Substitutions in a minibinder against a DUF2487 domain-containing protein

The target was a DUF2487 domain-containing protein from Bacilli.

Target sequence: MKWQAKEIDLYLQAKEYVDTAIIPLVPISLEDDFKKTIQVGEFIALFCDELEKQFKGRVFQFPPYTYIKKQNLYGCLEKLIELETYLKKYGFRHVIYLTSDSTWEQTESSITQLIYISAISLEELDKKQITNELSKQVKQLLPMLMNKWQNES

Starting minibinder sequence: MTPEERAEEALRLQAEVFDALKRLNARDGPIDEEAYRAFLALEERIRAFGSERLERFYRDMRARVERRRAQ

Predicted starting complex, target first:
């Protein structure tokens, strides 16, 4: 399911079964890495769209969390922990943050479920090739998702 | 069937139930009969699959659909 008003009536009827929140983390930088930072955000947005498509009916795609790209993301991490707590209070048993910004790998935290997805170049790929590559990467998350979902039966 | 293949099928069945429900909820007014038949046709496949969670999900959604249809 997606963050769209037209889907909310169905979500409310089935919220016990739509228990996994996915939230893309989208960096902003106007420095010399401006273009690369845009490409990182574009990739994770497309990845999350494909993830929701493959797991629709159990996964709810939230709006992206946008932030200024920095060497240290502890201030952002505090906000993500607050959001995770809020979502779990309202029945999201699993809250998953997804990013292609490698800065997050250097930020120390064990509290929030955060998944790094290595971005690939999309410039030379057509729409079918892009969909195929995204689908392959999304399927690589299935064992991790199965482990979370089996333990929560 | 491997545990991975079974998990993929369970997700596919759950997604098909949601797609059928979206069709049923796509407009105000009387339930679309074609969409209703498509929703009902999922019951046998879900029972044959044998997931307690999916059977509970389908049963709960069917109860809501039948209440709307009766109104």
């Amino acid at each position: 399911m997606k963050w769209q008003a037209k889907e909310i009536d169905l979500y409310l009827q089935a919220k016990e079964y739509v228990d996994t929140a996915i939230i893309p983390l989208v960096p902003i930088s106007l420095e010399d890495d401006f273009k690369k930072t845009i490409q990182v955000g574009e990739f994770i947005a497309l990845f999350c769209d494909e993830l929701e498509k493959q797991f629709k009916g159990r996964v709810f795609q939230f709006p992206p969390y946008t932030y200024i790209k920095k060497q240290n993301l502890y201030g952002c991490l505090e906000k993500l922990i607050e959001l995770e707590t809020y979502l779990k209070k309202y029945g999201f048993r699993h809250v998953i943050y997804l990013t292609s910004d490698s800065t997050w790998e250097q930020t120390e935290s064990s509290i929030t479920q955060l998944i790094y997805i290595s971005a690939i170049s999309l410039e030379e790929l057509d729409k079918k090739q892009i969909t195929n590559e995204l689908s392959k990467q999304v399927k690589q998350l299935l064992p991790m998702l199965m482990n979370k979902w089996q333990n929560e039966s | 069937m491997t545990p991975e293949e079974r998990a993929e099928e369970a997700l596919r069945l759950q997604a098909e139930v949601f797609d059928a429900l979206k069709r049923l909820n796509a407009r105000d007014g009387p339930i679309d009969e074609e969409a209703y038949r498509a929703f009902l046709a999922l019951e046998e496949r879900i029972r044959a699959f044998g997931s307690e969670r999916l059977e509970r999900f389908y049963r709960d959604m069917r109860a809501r659909v039948e209440r709307r249809r009766a109104q």

All structures and effects on binding were computed rather than measured, and they may be mistaken.

The first trial made the binder swaps E4->F and Q14->V, and predicted affinity decreased sharply. Both lay in helix 1, where E4 had rested against target L142 and M146 and Q14 had hydrogen-bonded to the backbone of target Y17 and G57. Valine cannot make such bonds, but the variant could not be placed reliably, leaving the cause uncertain.

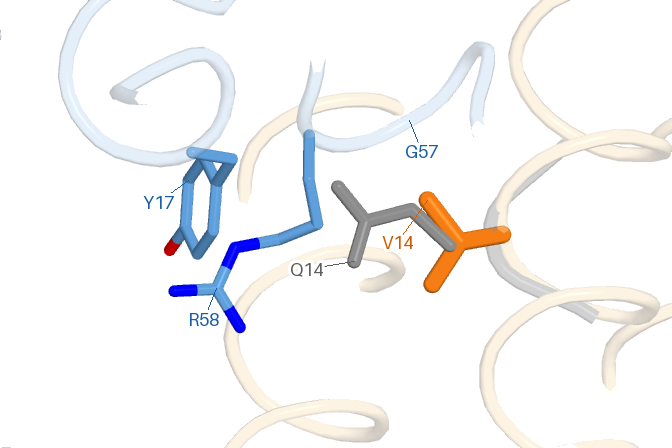
Binder Q14->V near target Y17, G57 and R58, with the old side chain gray, the new one orange and target residues blue. Only one of the repeated predictions is pictured each time, with dashes for its possible hydrogen bonds; some don't hold up in repeat predictions, and the text doesn't count them.

R53->W and M61->N, in helix 3, ranked far lower than the parent sequence, the best design up to that point. R53 had bonded to the backbone of target Y17, and M61 had covered target Q13 and A14. No dependable complex emerged, though the shorter, polar asparagine may have been a poor substitute for methionine.

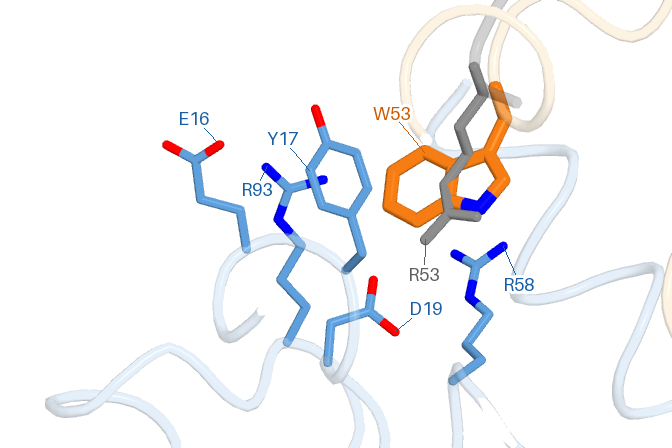
Binder R53->W with target E16, Y17, D19, R58 and R93.

With E4->H, E8->D, A15->R and F18->H, predicted affinity decreased. H4 traded target M146 for P143, D8 hardly reached target L142, and R15 gained a hydrogen bond to the backbone of target Q54. F18 had lain against target M1, L10, A14, V18 and G57, whereas the more polar histidine left L10, A14 and V18. Poorer nonpolar packing may have outweighed the new bond.

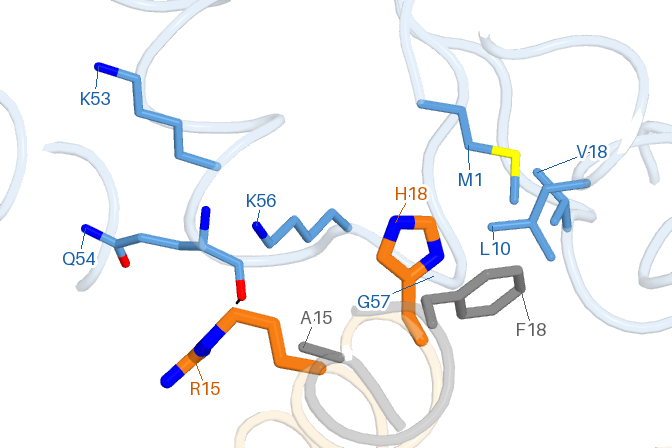
Binder F18->H and A15->R among target M1, L10, V18, K53, Q54, K56 and G57.

The next trial paired Q14->R with F18->H and ranked lower. Its binding mode was unresolved. The swaps replaced a backbone-bonding glutamine with a long cation and put a polar ring on a largely nonpolar patch of the target, and either could have been costly.

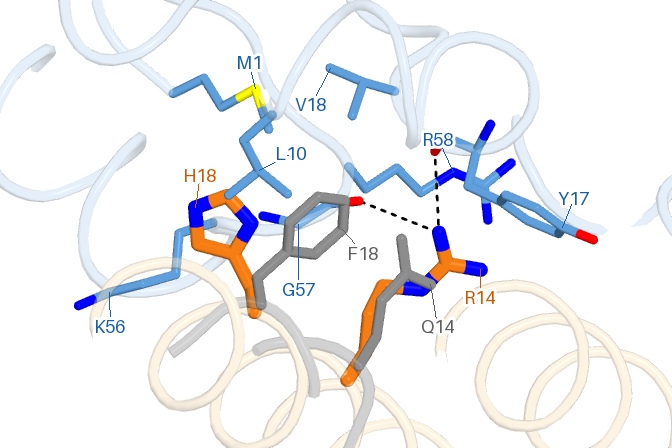
Binder F18->H and Q14->R with target M1, L10, Y17, V18, K56, G57 and R58.

Combining R53->W with F57->M increased predicted affinity, and this variant became the parent sequence. Tryptophan gave up the bond to the backbone of target Y17 but still lay against Y17 and R58, without placing a positive charge beside that arginine. M57 kept the contact with target Y17, which binder R56 now joined. Relief of charge repulsion may have helped, although the swaps were not separated. The result also cast suspicion on M61->N in the earlier W53 variant.

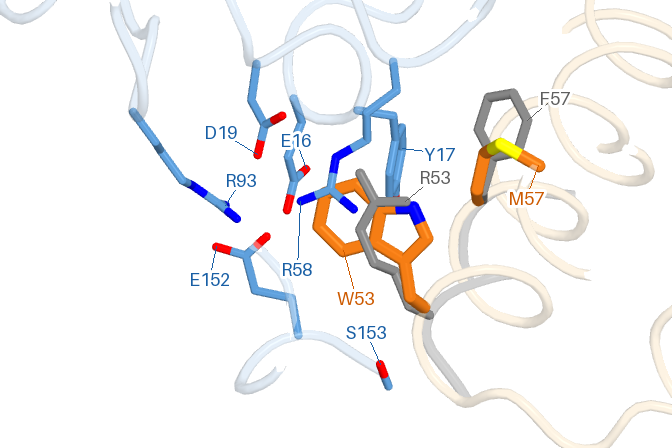
Binder R53->W and F57->M beside target E16, Y17, D19, R58, R93, E152 and S153.

A large decrease in predicted affinity followed A15->S, W53->R, M57->F and D60->F, with no trustworthy placement of the binder. A15 had only grazed target K56. The other swaps undid the preceding gain and removed the hydrogen bond from D60 to target Y17, possibly crowding that tyrosine with phenyl rings.

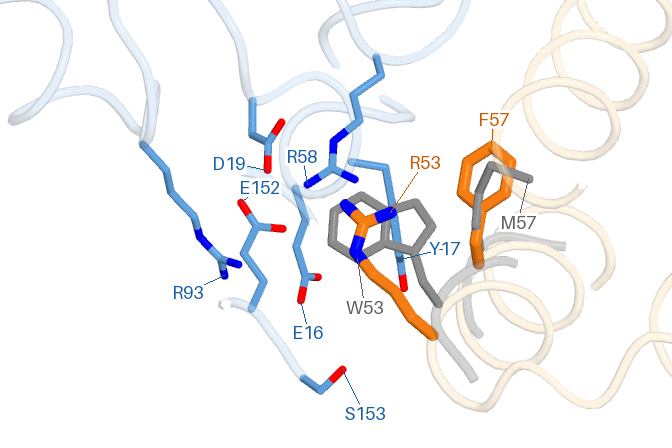
Binder W53->R and M57->F beside target E16, Y17, D19, R58, R93, E152 and S153.

A7->Y with Q14->E ranked lower than the parent sequence. Y7 retained target L142 and M146 and reached W149, but binder L11 lost its own contact with W149, suggesting that the large ring displaced a useful neighbor. E14 still touched target G57, although it no longer bonded to its backbone or met R58.

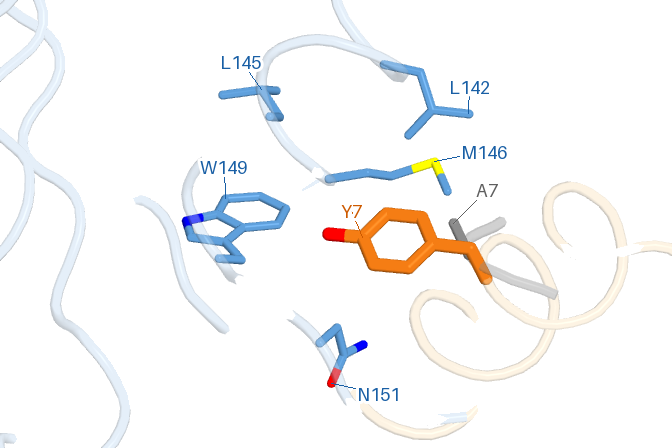
Binder A7->Y with target L142, L145, M146, W149 and N151.

Predicted affinity decreased steeply with A15->P and S51->D. The loop residue D51 formed a salt bridge with target R58, where serine had made no lasting contact. However, the binder shifted, and its E8 and L11 left target L142 and F55, respectively. Proline lacks the backbone hydrogen that a helix needs and may have distorted helix 1.

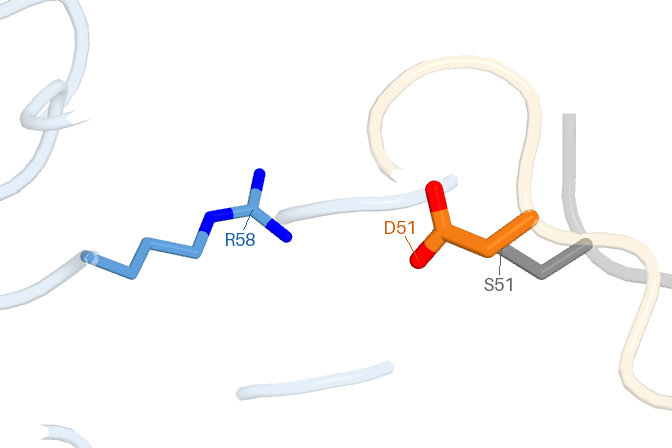
Binder S51->D near target R58, with the old binder superimposed on the new pose.

The trial of Q14->Y, L21->A, W53->R and M57->L ranked lower. Y14 bonded to the backbone of target Y17 instead of G57, and L57 kept the contact with Y17. R53 gained a salt bridge to target D19 and a bond to the backbone of E16, but again brought positive charge near R58. A21 scarcely reached target L10, which leucine had covered. The added polar contacts apparently did not offset these drawbacks.

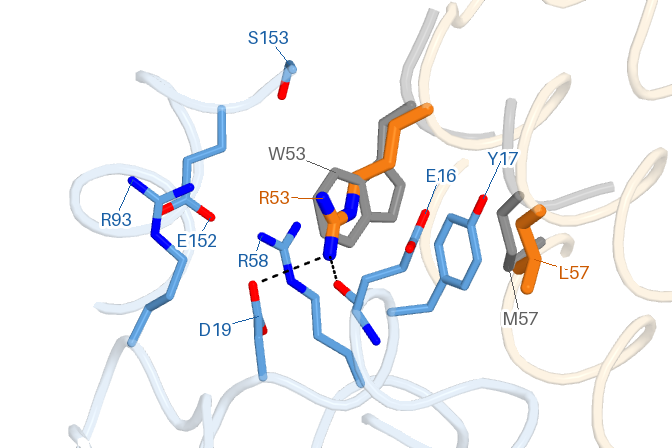
Binder W53->R and M57->L with target E16, Y17, D19, R58, R93, E152 and S153.

L21->F and N25->T decreased predicted affinity. F21 extended from target L10 to Q13, while T25, like the asparagine, only brushed both. Nearby, binder F18 gained target L10 but lost A14 and V18, so a second ring may have disturbed the fit of the first.

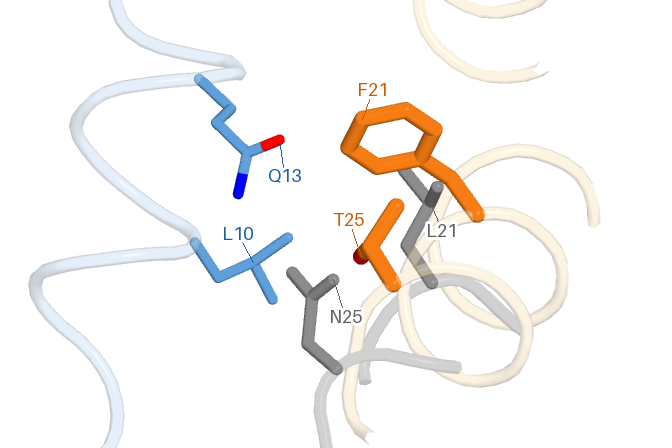
Binder L21->F and N25->T facing target L10 and Q13.

The variant carrying P3->R and F18->L ranked higher and was carried forward. P3 had made no sustained contact, whereas R3 lay along target M146 and hydrogen-bonded to N147 and Q150. L18 kept target M1 and G57 and exchanged A14 and V18 for L10. Binder Q14 regained its bond to the backbone of target Y17 and binder N25 bonded to target Q13, although salt bridges to target K56 and E7 were lost. The longer interface, the smaller nonpolar side chain or both could have accounted for the gain.

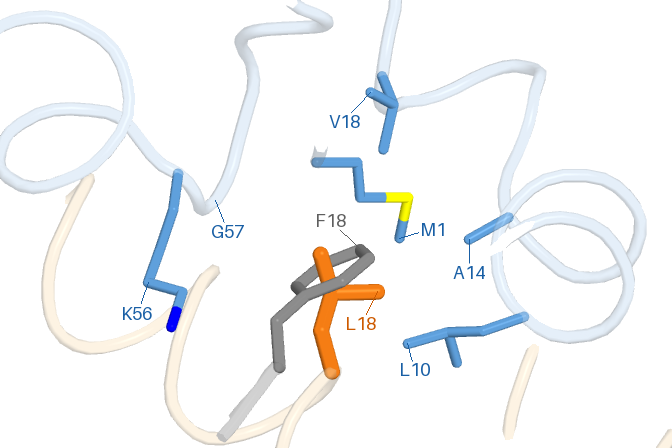
Binder F18->L among target M1, L10, A14, V18, K56 and G57.

R3->G with R56->Y ranked far lower and yielded no reliable complex. Glycine removed the side chain that had reached target M146, N147 and Q150. R56 had rested on target Y17 and bonded to it through backbone, so a ring there may have fitted badly, even though it removed a positive charge near target R93.

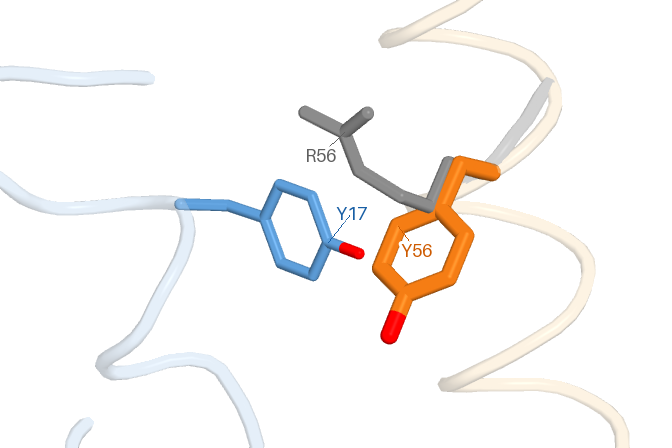
Binder R56->Y near target Y17, with the variant superimposed on the earlier design's pose.

When L18->F was combined with M57->Y, predicted affinity decreased greatly. F18 kept the leucine's partners and added target K56, and Y57 still met target Y17. Elsewhere, the bonds from binder R3 to target Q150 and from binder Q14 to the backbone of target Y17 disappeared. Because earlier parent sequences had accommodated F18, the bulk of Y57 may have contributed, but the contacts did not explain so large a change.

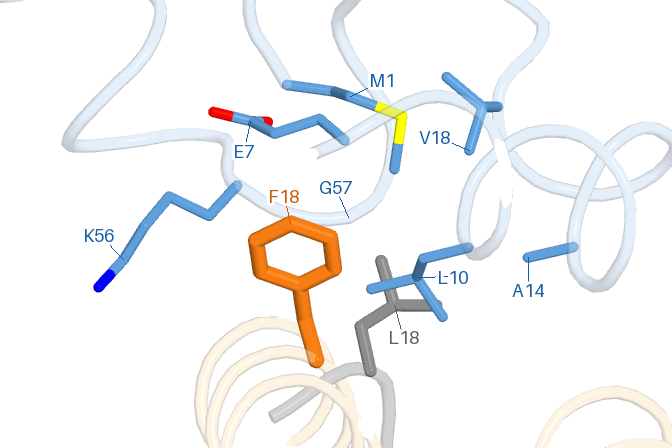
Binder L18->F among target M1, E7, L10, A14, V18, K56 and G57.

R3->E, W53->R, M57->A and M61->W together ranked far lower, and the binder's position was undetermined. The swaps reversed the charge beside target Q150, returned a cation to the site near R58 and R93, shortened a side chain covering Y17 and enlarged one facing Q13 and A14. Their individual costs could not be distinguished.

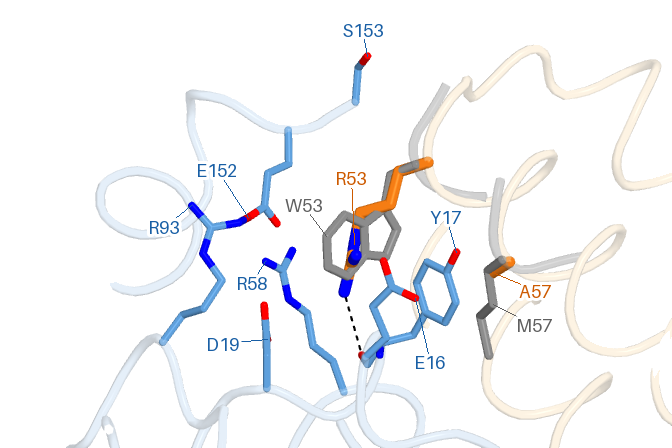
Binder W53->R and M57->A with target E16, Y17, D19, R58, R93, E152 and S153.

For A7->I and L18->N, the decrease in predicted affinity was large, and no credible binding mode was found. A7 had sat against target M146, where a branched residue may have lacked room. Asparagine resembles leucine in size but is polar and, like histidine, probably suited the surface at target M1 and L10 poorly.

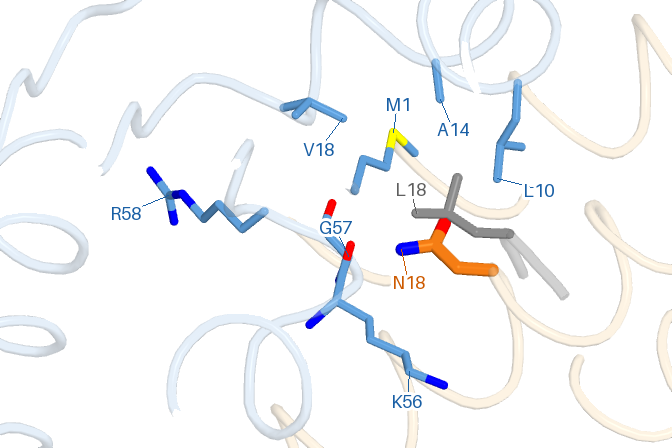
Binder L18->N with target M1, L10, A14, V18, K56, G57 and R58.

With E8->Y, A15->G, D28->K and R64->I, predicted affinity increased, giving a new parent sequence. E8 had touched only target L142, whereas Y8 spread across F55, K139 and L142, a plausible gain in nonpolar packing. G15 left target K56 and just grazed G57, while binder D19 recovered its salt bridge to K56. I64 replaced a bond to the backbone of target Q13 with packing on that residue, and loop position 28 remained off the interface. No swap was tested alone.

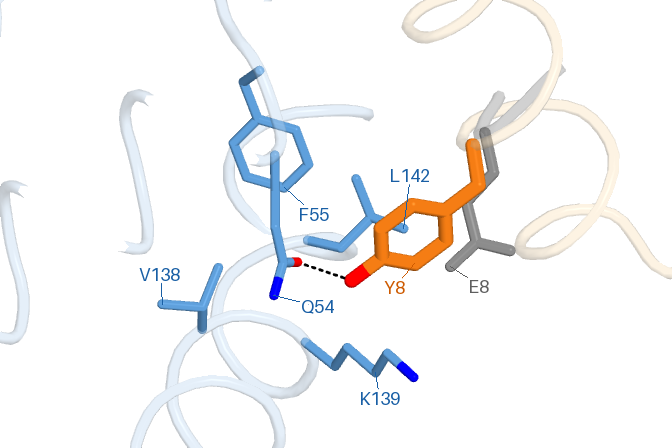
Binder E8->Y with target Q54, F55, V138, K139 and L142.

E9->R and D60->A left predicted affinity essentially unchanged and were not retained. Position 9 made no stable contact in either form. A60 still touched target Y17, losing both the hydrogen bond to it and the like-charge approach to target E16. These effects may have cancelled, or new bonds from binder R12 to the backbone of target K53 and Q54 may have compensated.

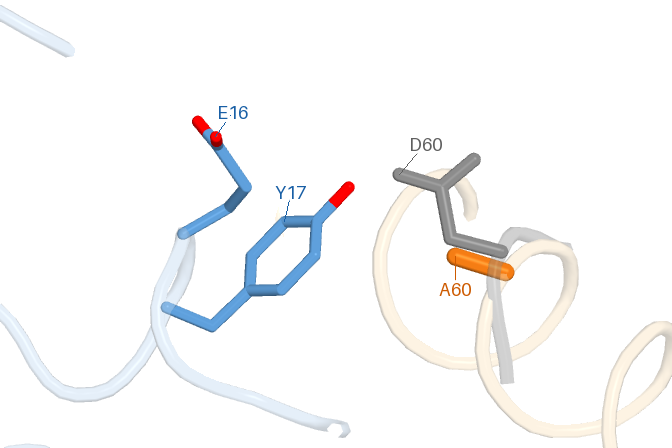
Binder D60->A beside target E16 and Y17.

Q14->E with L24->Y ranked about level with the parent sequence, which was kept. Position 24 stayed clear of the target, and E14 remained against target G57 without the glutamine's backbone bonds. Those bonds therefore seemed dispensable here, which made A7->Y the likelier liability in the earlier E14 variant, although the parent sequences differed.

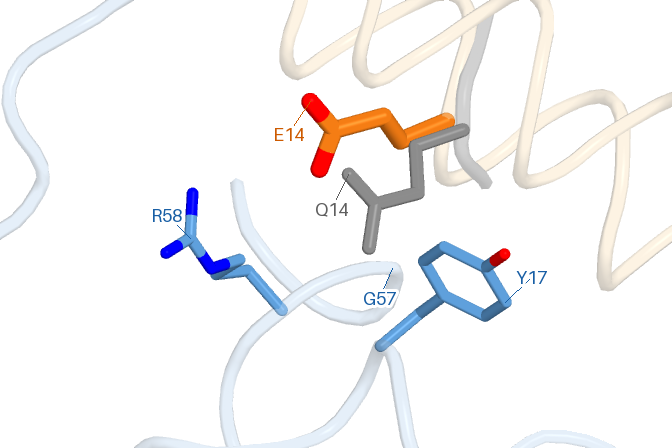
Binder Q14->E with target Y17, G57 and R58.

The best design carried P3->R, E8->Y, A15->G, F18->L, D28->K, R53->W, F57->M and R64->I. It ranked far higher than the starting design, and its interface was modelled with confidence.

Final minibinder sequence: MTREERAYEALRLQGEVLDALKRLNARKGPIDEEAYRAFLALEERIRAFGSEWLERMYRDMRAIVERRRAQ

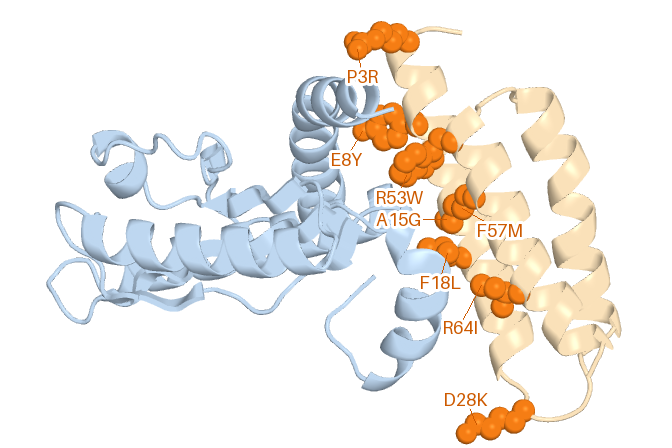
The whole final complex, with the target pale blue, the binder pale orange and side chains that differ from the start as orange spheres.

The predictions favored a largely nonpolar interface on helices 1 and 3, although its residues were tested only in combination. On helix 1, they favored a small residue at 7 against target L142 and M146, tyrosine at 8 and leucine at 11 around target F55, and leucines at 18 and 21 over target L10. Polar contacts came from binder R3 to target Q150, binder D19 to target K56 and binder Q14 to the target backbone, with glutamate also tolerated at 14. On helix 3, they favored tryptophan at 53 beside target R58 and R93, arginine at 56 and methionine at 57 against target Y17, and methionine at 61 and isoleucine at 64 along target Q13. Position 60 accepted aspartate or alanine. The predictions argued against larger residues at 7, proline at 15, polar residues at 18, a return to arginine at 53 and aromatic rings at 21, 56, 57, 60 or 61, and an added salt bridge was not enough to rescue a variant that had lost packing elsewhere.